# Tuning a minibinder against a PqqD family chaperone

The site on this lasso peptide biosynthesis PqqD family chaperone from Cohnella mixes greasy side chains with polar groups, spread over helices and strands. A binder has to cover the hydrophobic surface while replacing the hydrogen bonds that any buried polar atoms would make with water.

Target sequence: MEAWGDTAVAIDAGCAIWRREGCLASEMRGETILFSLGSGKYYNLGVVGGRIWELLEAPRGALDLTDALTAEFDVERERCARQVDGFLRMLLREALIEVRPA

Starting 89-residue minibinder: SHGGGSADSSAQDLLKQFNIHEFAENAEELYEHLDSWVEHIRESSEEKRDIILRLVKKRMREVDEDSPEYKILKELKEVLEELKEEEEQ

Predicted complex (target, then binder):
Amino acid sequence: MEAWGDTAVAIDAGCAIWRREGCLASEMRGETILFSLGSGKYYNLGVVGGRIWELLEAPRGALDLTDALTAEFDVERERCARQVDGFLRMLLREALIEVRPA
Amino acid sequence: SHGGGSADSSAQDLLKQFNIHEFAENAEELYEHLDSWVEHIRESSEEKRDIILRLVKKRMREVDEDSPEYKILKELKEVLEELKEEEEQ
Repeated sequence: MEAWGDTAVAIDAGCAIWRREGCLASEMRGETILFSLGSGKYYNLGVVGGRIWELLEAPRGALDLTDALTAEFDVERERCARQVDGFLRMLLREALIEVRPA
Repeated sequence: SHGGGSADSSAQDLLKQFNIHEFAENAEELYEHLDSWVEHIRESSEEKRDIILRLVKKRMREVDEDSPEYKILKELKEVLEELKEEEEQ
């Protein structure tokens, strides 16, 4: 299990998450649809996933994303952190984001 | 406890909407998004548009010309090429 693909990976002060190039985003009815030109795949990120994608317009740490989401949505923080981690790992798997040192 | 709209509803939306590996094979629905993607392209930098154009052309060679995806890609390509011509003037 690679540390960079797990919630236990320290995306602490040393890492930020970046969008990769080549995705087109559409927002309709609060949902975000991505078209990845690199893979030819389409993704419905939904409302919360779309919000995460919007927040990643600028590089961010996973804790920053969790903070923003718990401030905007009525969710328990530890559950939100786990869900954010799972979502980010899916984006990594699909090559939609990168993790870089901050 | 029964206020699922606060905790449970938000959690359910998050979990359900994190399924990012589902692909919409129904490109007719994706045509609704074309204008928004074109707007995204117009707002992008010249460098990003060049990357997008290269990827669009590459993808067009990989998909069936009769497919809805090809038609979407062709529309995007035409916009990108028009913008590139304007930049060169």

All structures and outcomes here are computed predictions, unverified by experiment. Each mutant is made from the best design so far, the template. Mutations always refer to the binder, and target residues are labelled as such.

## I20L/R59N

The I20L/R59N mutations are predicted to compromise affinity. In the binder's strand, I20 rests against target Y43 and E94; leucine keeps the tyrosine but shifts toward target M90 and L91. In helix 2, N59 replaces a glancing arginine with a hydrogen bond to the backbone of target L37. These new contacts apparently do not pay for the change, and either mutation could be responsible. The starting design remains the template.

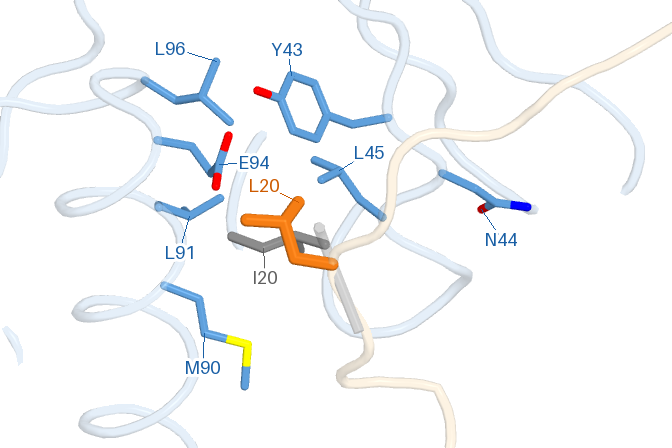
I20L near target Y43, M90, L91 and E94, with the old side chain gray, the new one orange and target residues blue. These views use one predicted model apiece and draw its polar contacts as dashes; the text goes by what most predictions agree on, which may be fewer bonds.

## L15F/N19Q

Introducing L15F/N19Q raises predicted affinity. In the loop before the strand, L15 leans only on target Q83, whereas phenylalanine settles among target V48, G49, I52, Q83, V84 and F87. Q19, in the strand, gains a backbone hydrogen bond with target N44. A broad ring filling a largely hydrophobic pocket between helices is a plausible explanation, though strand pairing may also contribute. Both mutations enter the template.

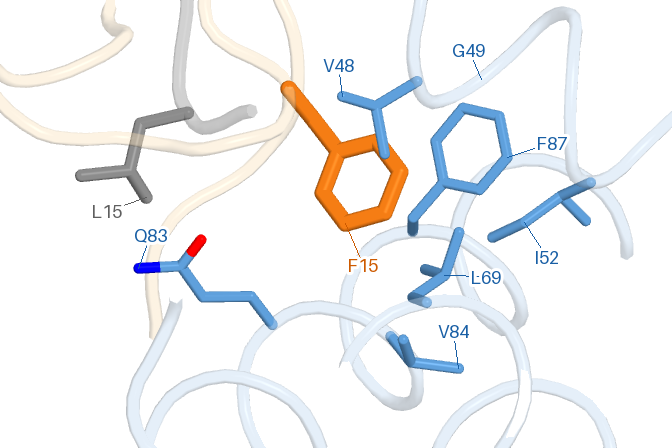
L15F among target V48, I52, Q83, V84 and F87.

## F15I

If we introduce F15I, the modelled binding loosens. Isoleucine retains target Q83 and F87 but lets go of the rest of the pocket, while binder L14 and Q17 lose hydrogen bonds. This single mutation shows that the phenylalanine matters, probably because a shorter, branched side chain cannot seat the loop as well. We keep F15.

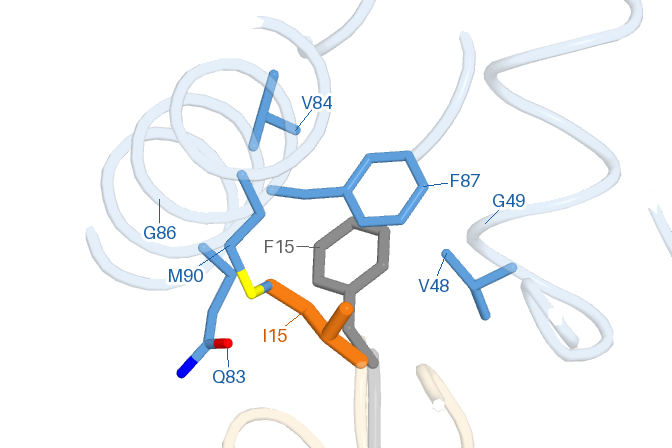
F15I beside target V48, Q83, V84 and F87.

## F15A/E29D

The F15A/E29D mutant is expected to associate less readily than the template. Alanine vacates the pocket and only grazes target M90, and binder L14 slips off target V75 and C80. In helix 1, E29D gives up just a faint contact with target Y42. The missing ring is the likelier cause, and neither mutation is kept.

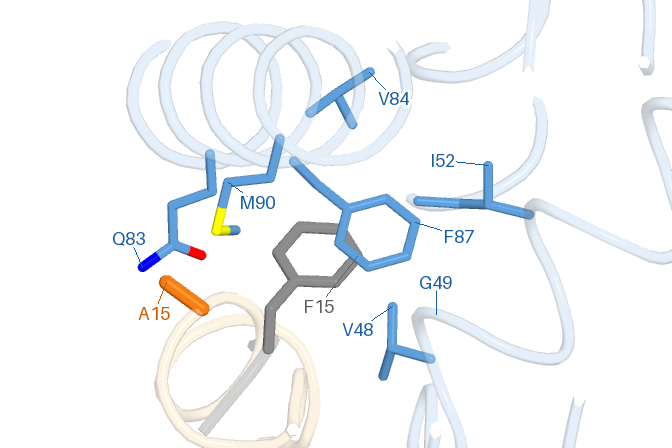
F15A with target V48, I52, F87 and M90.

## F15H/H33W

F15H/H33W likely disfavors complex formation. H15 trades the pocket contacts for a hydrogen bond to target Q83, suggesting that a polar ring is a poor substitute there. In helix 1, W33 keeps histidine's contacts with target M28 and I33 and adds target S26 and Y42. We cannot tell whether that wider coverage helps or hurts, and the template stands.

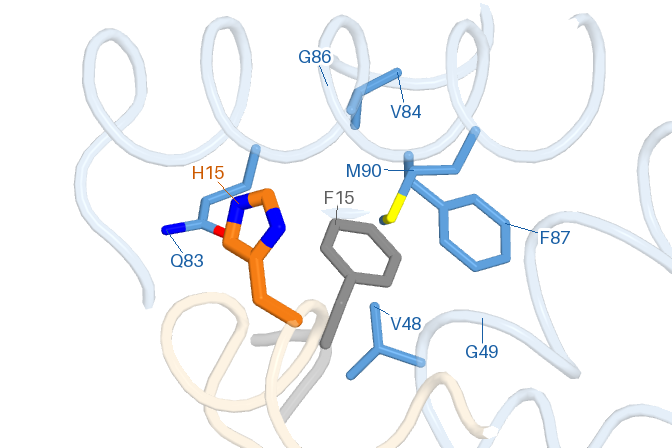
F15H near target V48, Q83 and F87.

## Q17L/H33F

The Q17L/H33F mutations compromise computed affinity. Loop residue Q17 hydrogen-bonds to target E31 and the backbone of target V47, which a leucine side chain cannot do. F33 stays on target I33 but exchanges target M28 for Y42. Losing the loop's polar ties could explain the result, although the ring swap may share the blame. Both are dropped.

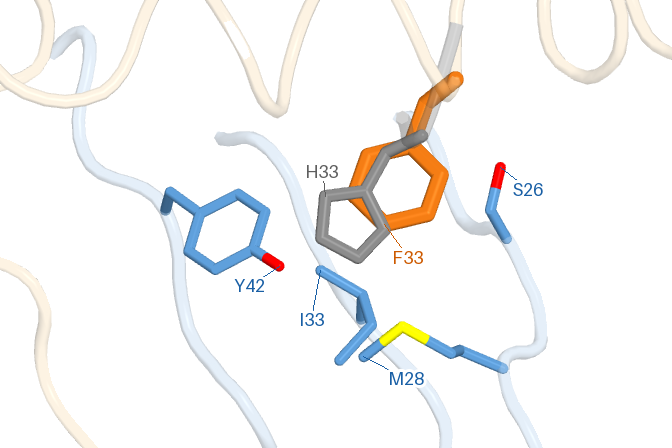
H33F with target S26, M28, I33 and Y42.

## L14E/F15L

Introducing L14E/F15L lowers predicted affinity. L14 nestles against target V48, V75, C80 and Q83, while glutamate merely brushes the first of these. Restoring L15 again leaves only target Q83 in contact at that position. The loop appears to lose adjacent hydrophobic anchors, one to a charge that is costly to bury and one to a smaller side chain. The template is unchanged.

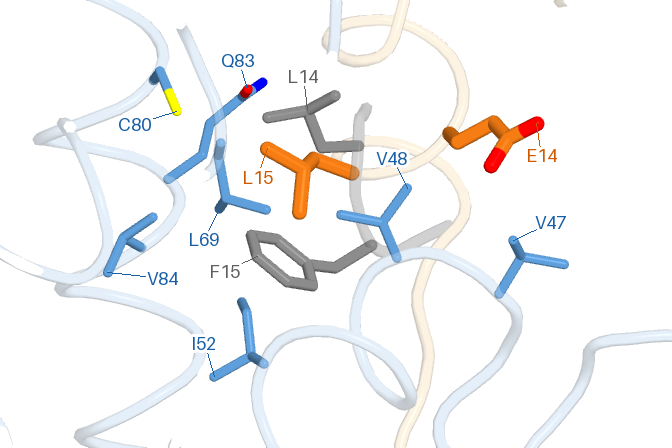
L14E and F15L among target V48, I52, C80 and Q83.

## L73F

If we introduce L73F, predicted binding holds steady. This helix 3 position moves from target F35 to target L37, and binder W37 loses its contacts with target A25 and S26. Swapping one hydrophobic partner for another seems to bring no net gain, so L73 stays.

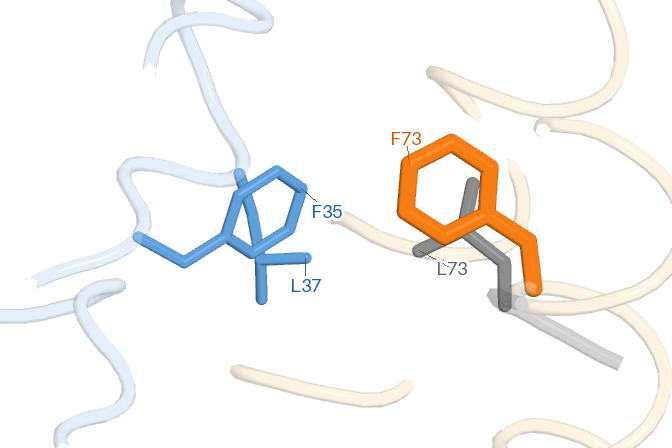
L73F beside target F35 and L37.

## L55H

The L55H mutant is modelled to associate about as readily as the template. In helix 2, histidine preserves leucine's contact with target L37 and also reaches target G22. These target loops apparently accept a more polar neighbor without rewarding it. The mutation is not carried forward.

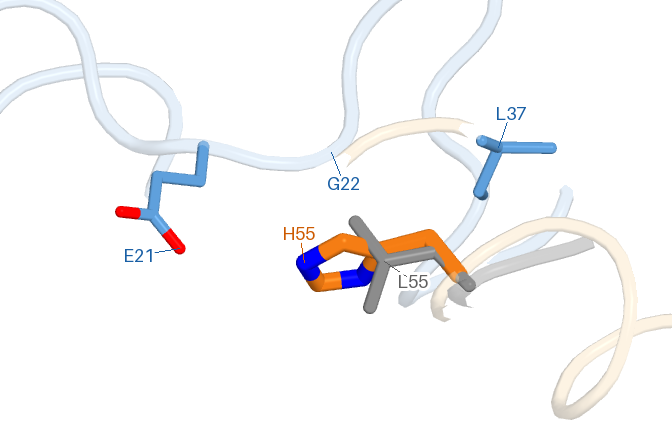
L55H near target E21, G22 and L37.

## H40V

H40V likely leaves complex formation about the same. In helix 1, H40 lies against target L24 and A25 and hydrogen-bonds to the latter's backbone. Valine loses that bond and scarcely reaches either residue. The contacts do not explain the tolerance, though a bond that competes with water may be worth little. The template retains H40.

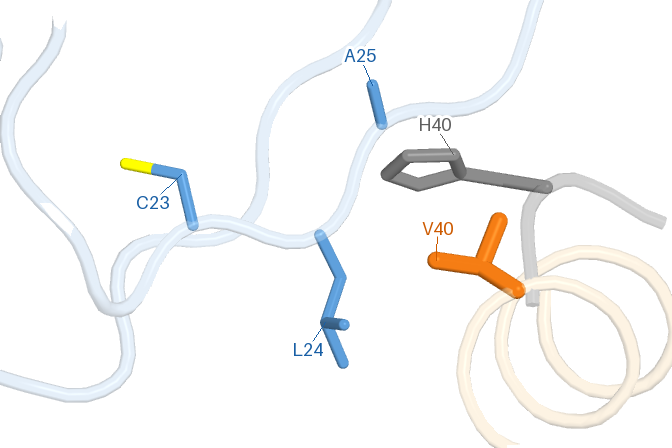
H40V with target C23, L24 and A25.

## E22K/W37L

The E22K/W37L mutations are predicted to spare affinity. From helix 1, W37 spans target L24, A25, S26 and F35; leucine holds on to target L24 and F35, which may be the essential part. Strand position 22 remains peripheral with either charge. Binder F23 picks up target L37, G40 and K41, perhaps offsetting losses elsewhere. Neither mutation is adopted.

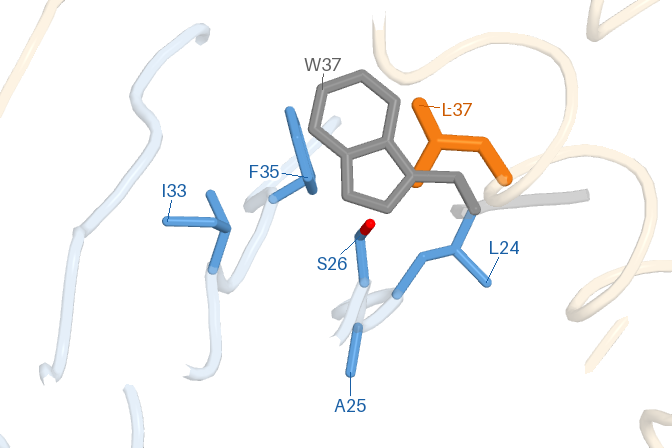
W37L over target L24, A25, S26 and F35.

## S36G/W37T

Introducing S36G/W37T lowers computed affinity. Glycine largely gives up serine's contact with target S26. Threonine touches target L24 and F35 just as the tolerated leucine does, so its partners alone do not explain the drop. Threonine offers less hydrophobic surface, however, and both new residues are poor helix formers that could unsettle helix 1. We stay with the template.

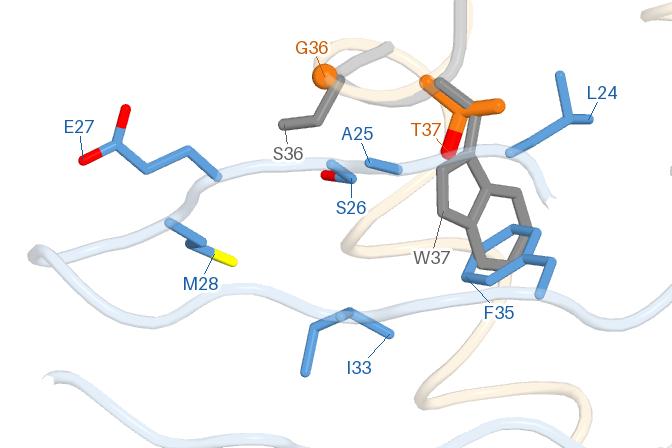
S36G and W37T near target L24, S26, E27 and F35.

## H21G

If we introduce H21G, we see much tighter predicted binding. H21 pairs its backbone with target Y42 and lays its ring against the same residue. Glycine keeps the backbone bond without the side chain, and binder S36 gains a hydrogen bond to the backbone of target E27.

Those changes hardly account for so large an effect, especially as glycine is usually unfavorable in strands. Perhaps the histidine crowds the tyrosine, or glycine's flexibility lets the strand and helix 1 settle together. H21G joins the template.

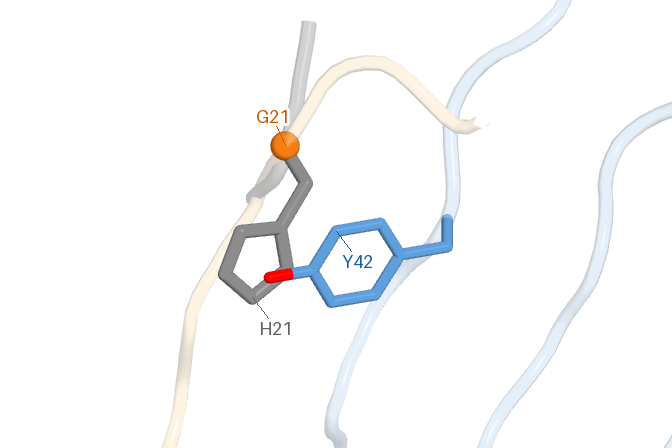
H21G beside target Y42.

## Q12D/W37Y

The Q12D/W37Y mutant is expected to associate about as readily as the new template. Tyrosine covers the same target residues as tryptophan and adds a hydrogen bond to the backbone of target I33. In the loop, D12 keeps a backbone hydrogen bond to target Q83 and makes another to target R79, where glutamine simply rested. The extra bonds may only repay the cost of shedding water. Neither mutation is kept.

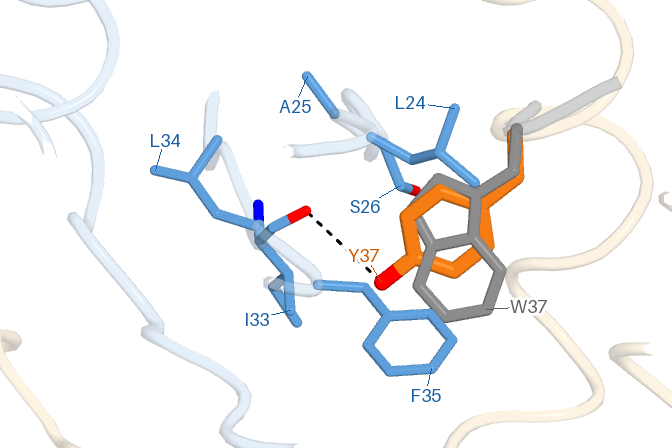
W37Y with target L24, S26, I33 and F35.

## W37Y/E47R

W37Y/E47R likely leaves complex formation essentially unaffected. Tyrosine again matches tryptophan's footprint, here without the added hydrogen bond. In helix 2, E47 has no lasting partner on the target, whereas arginine forms a salt bridge with target E21. Such pairs often contribute little when exposed to solvent, which may be the case here. The template stays as it is.

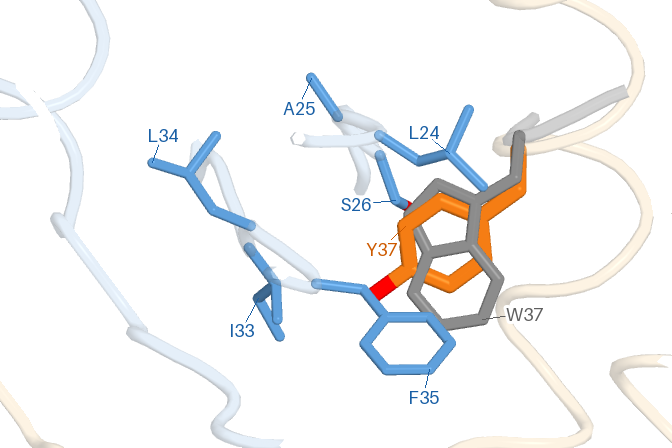
W37Y over target L24, A25, S26 and F35.

## D13Y/H33Q

The D13Y/H33Q mutations compromise predicted affinity. Loop position 13 only skims target Q83 before and after. Q33 preserves the hydrogen bond to target S26 but loses histidine's contacts with target M28 and I33, and binder Q12 and S36 also lose hydrogen bonds. Histidine may suit this mixed patch by offering both a flat ring and polar nitrogens, though D13Y could also be at fault. Both are discarded.

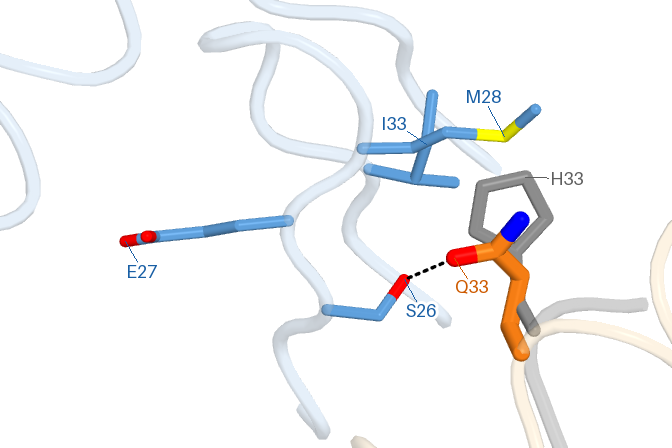
H33Q near target S26, M28 and I33.

## L15F/N19Q/H21G and what the target asks for

The best design carries L15F/N19Q/H21G. Its interface is confidently modelled, and it is predicted to bind far better than the start.

Final sequence: SHGGGSADSSAQDLFKQFQIGEFAENAEELYEHLDSWVEHIRESSEEKRDIILRLVKKRMREVDEDSPEYKILKELKEVLEELKEEEEQ

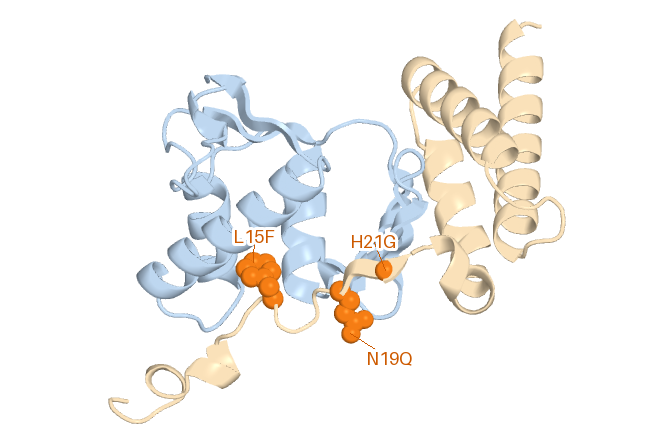
The final complex, with the target pale blue, the binder pale orange and the changes L15F, N19Q and H21G as orange spheres.

The predictions favor a loop anchored between the target's helices, with phenylalanine at binder position 15, leucine at 14 and a hydrogen-bonding glutamine at 17. Next comes a short strand whose backbone pairs with target N44 and Y42 through binder Q19 and G21, with I20 retained between them. Glycine is strongly preferred to histidine at 21.

Over the target's strands, they favor keeping binder H33 and S36, although these change only alongside other mutations, and a sizeable hydrophobic or aromatic residue at 37. Binder positions 40, 55 and 73 tolerate the substitutions tried, and added peripheral hydrogen bonds or a salt bridge bring no evident gain. The clearest thing to avoid is a smaller or more polar residue at 15. With less certainty, the predictions also argue against a charge at 14, a purely greasy side chain at 17, and small, helix-weakening residues at 36 and 37 together.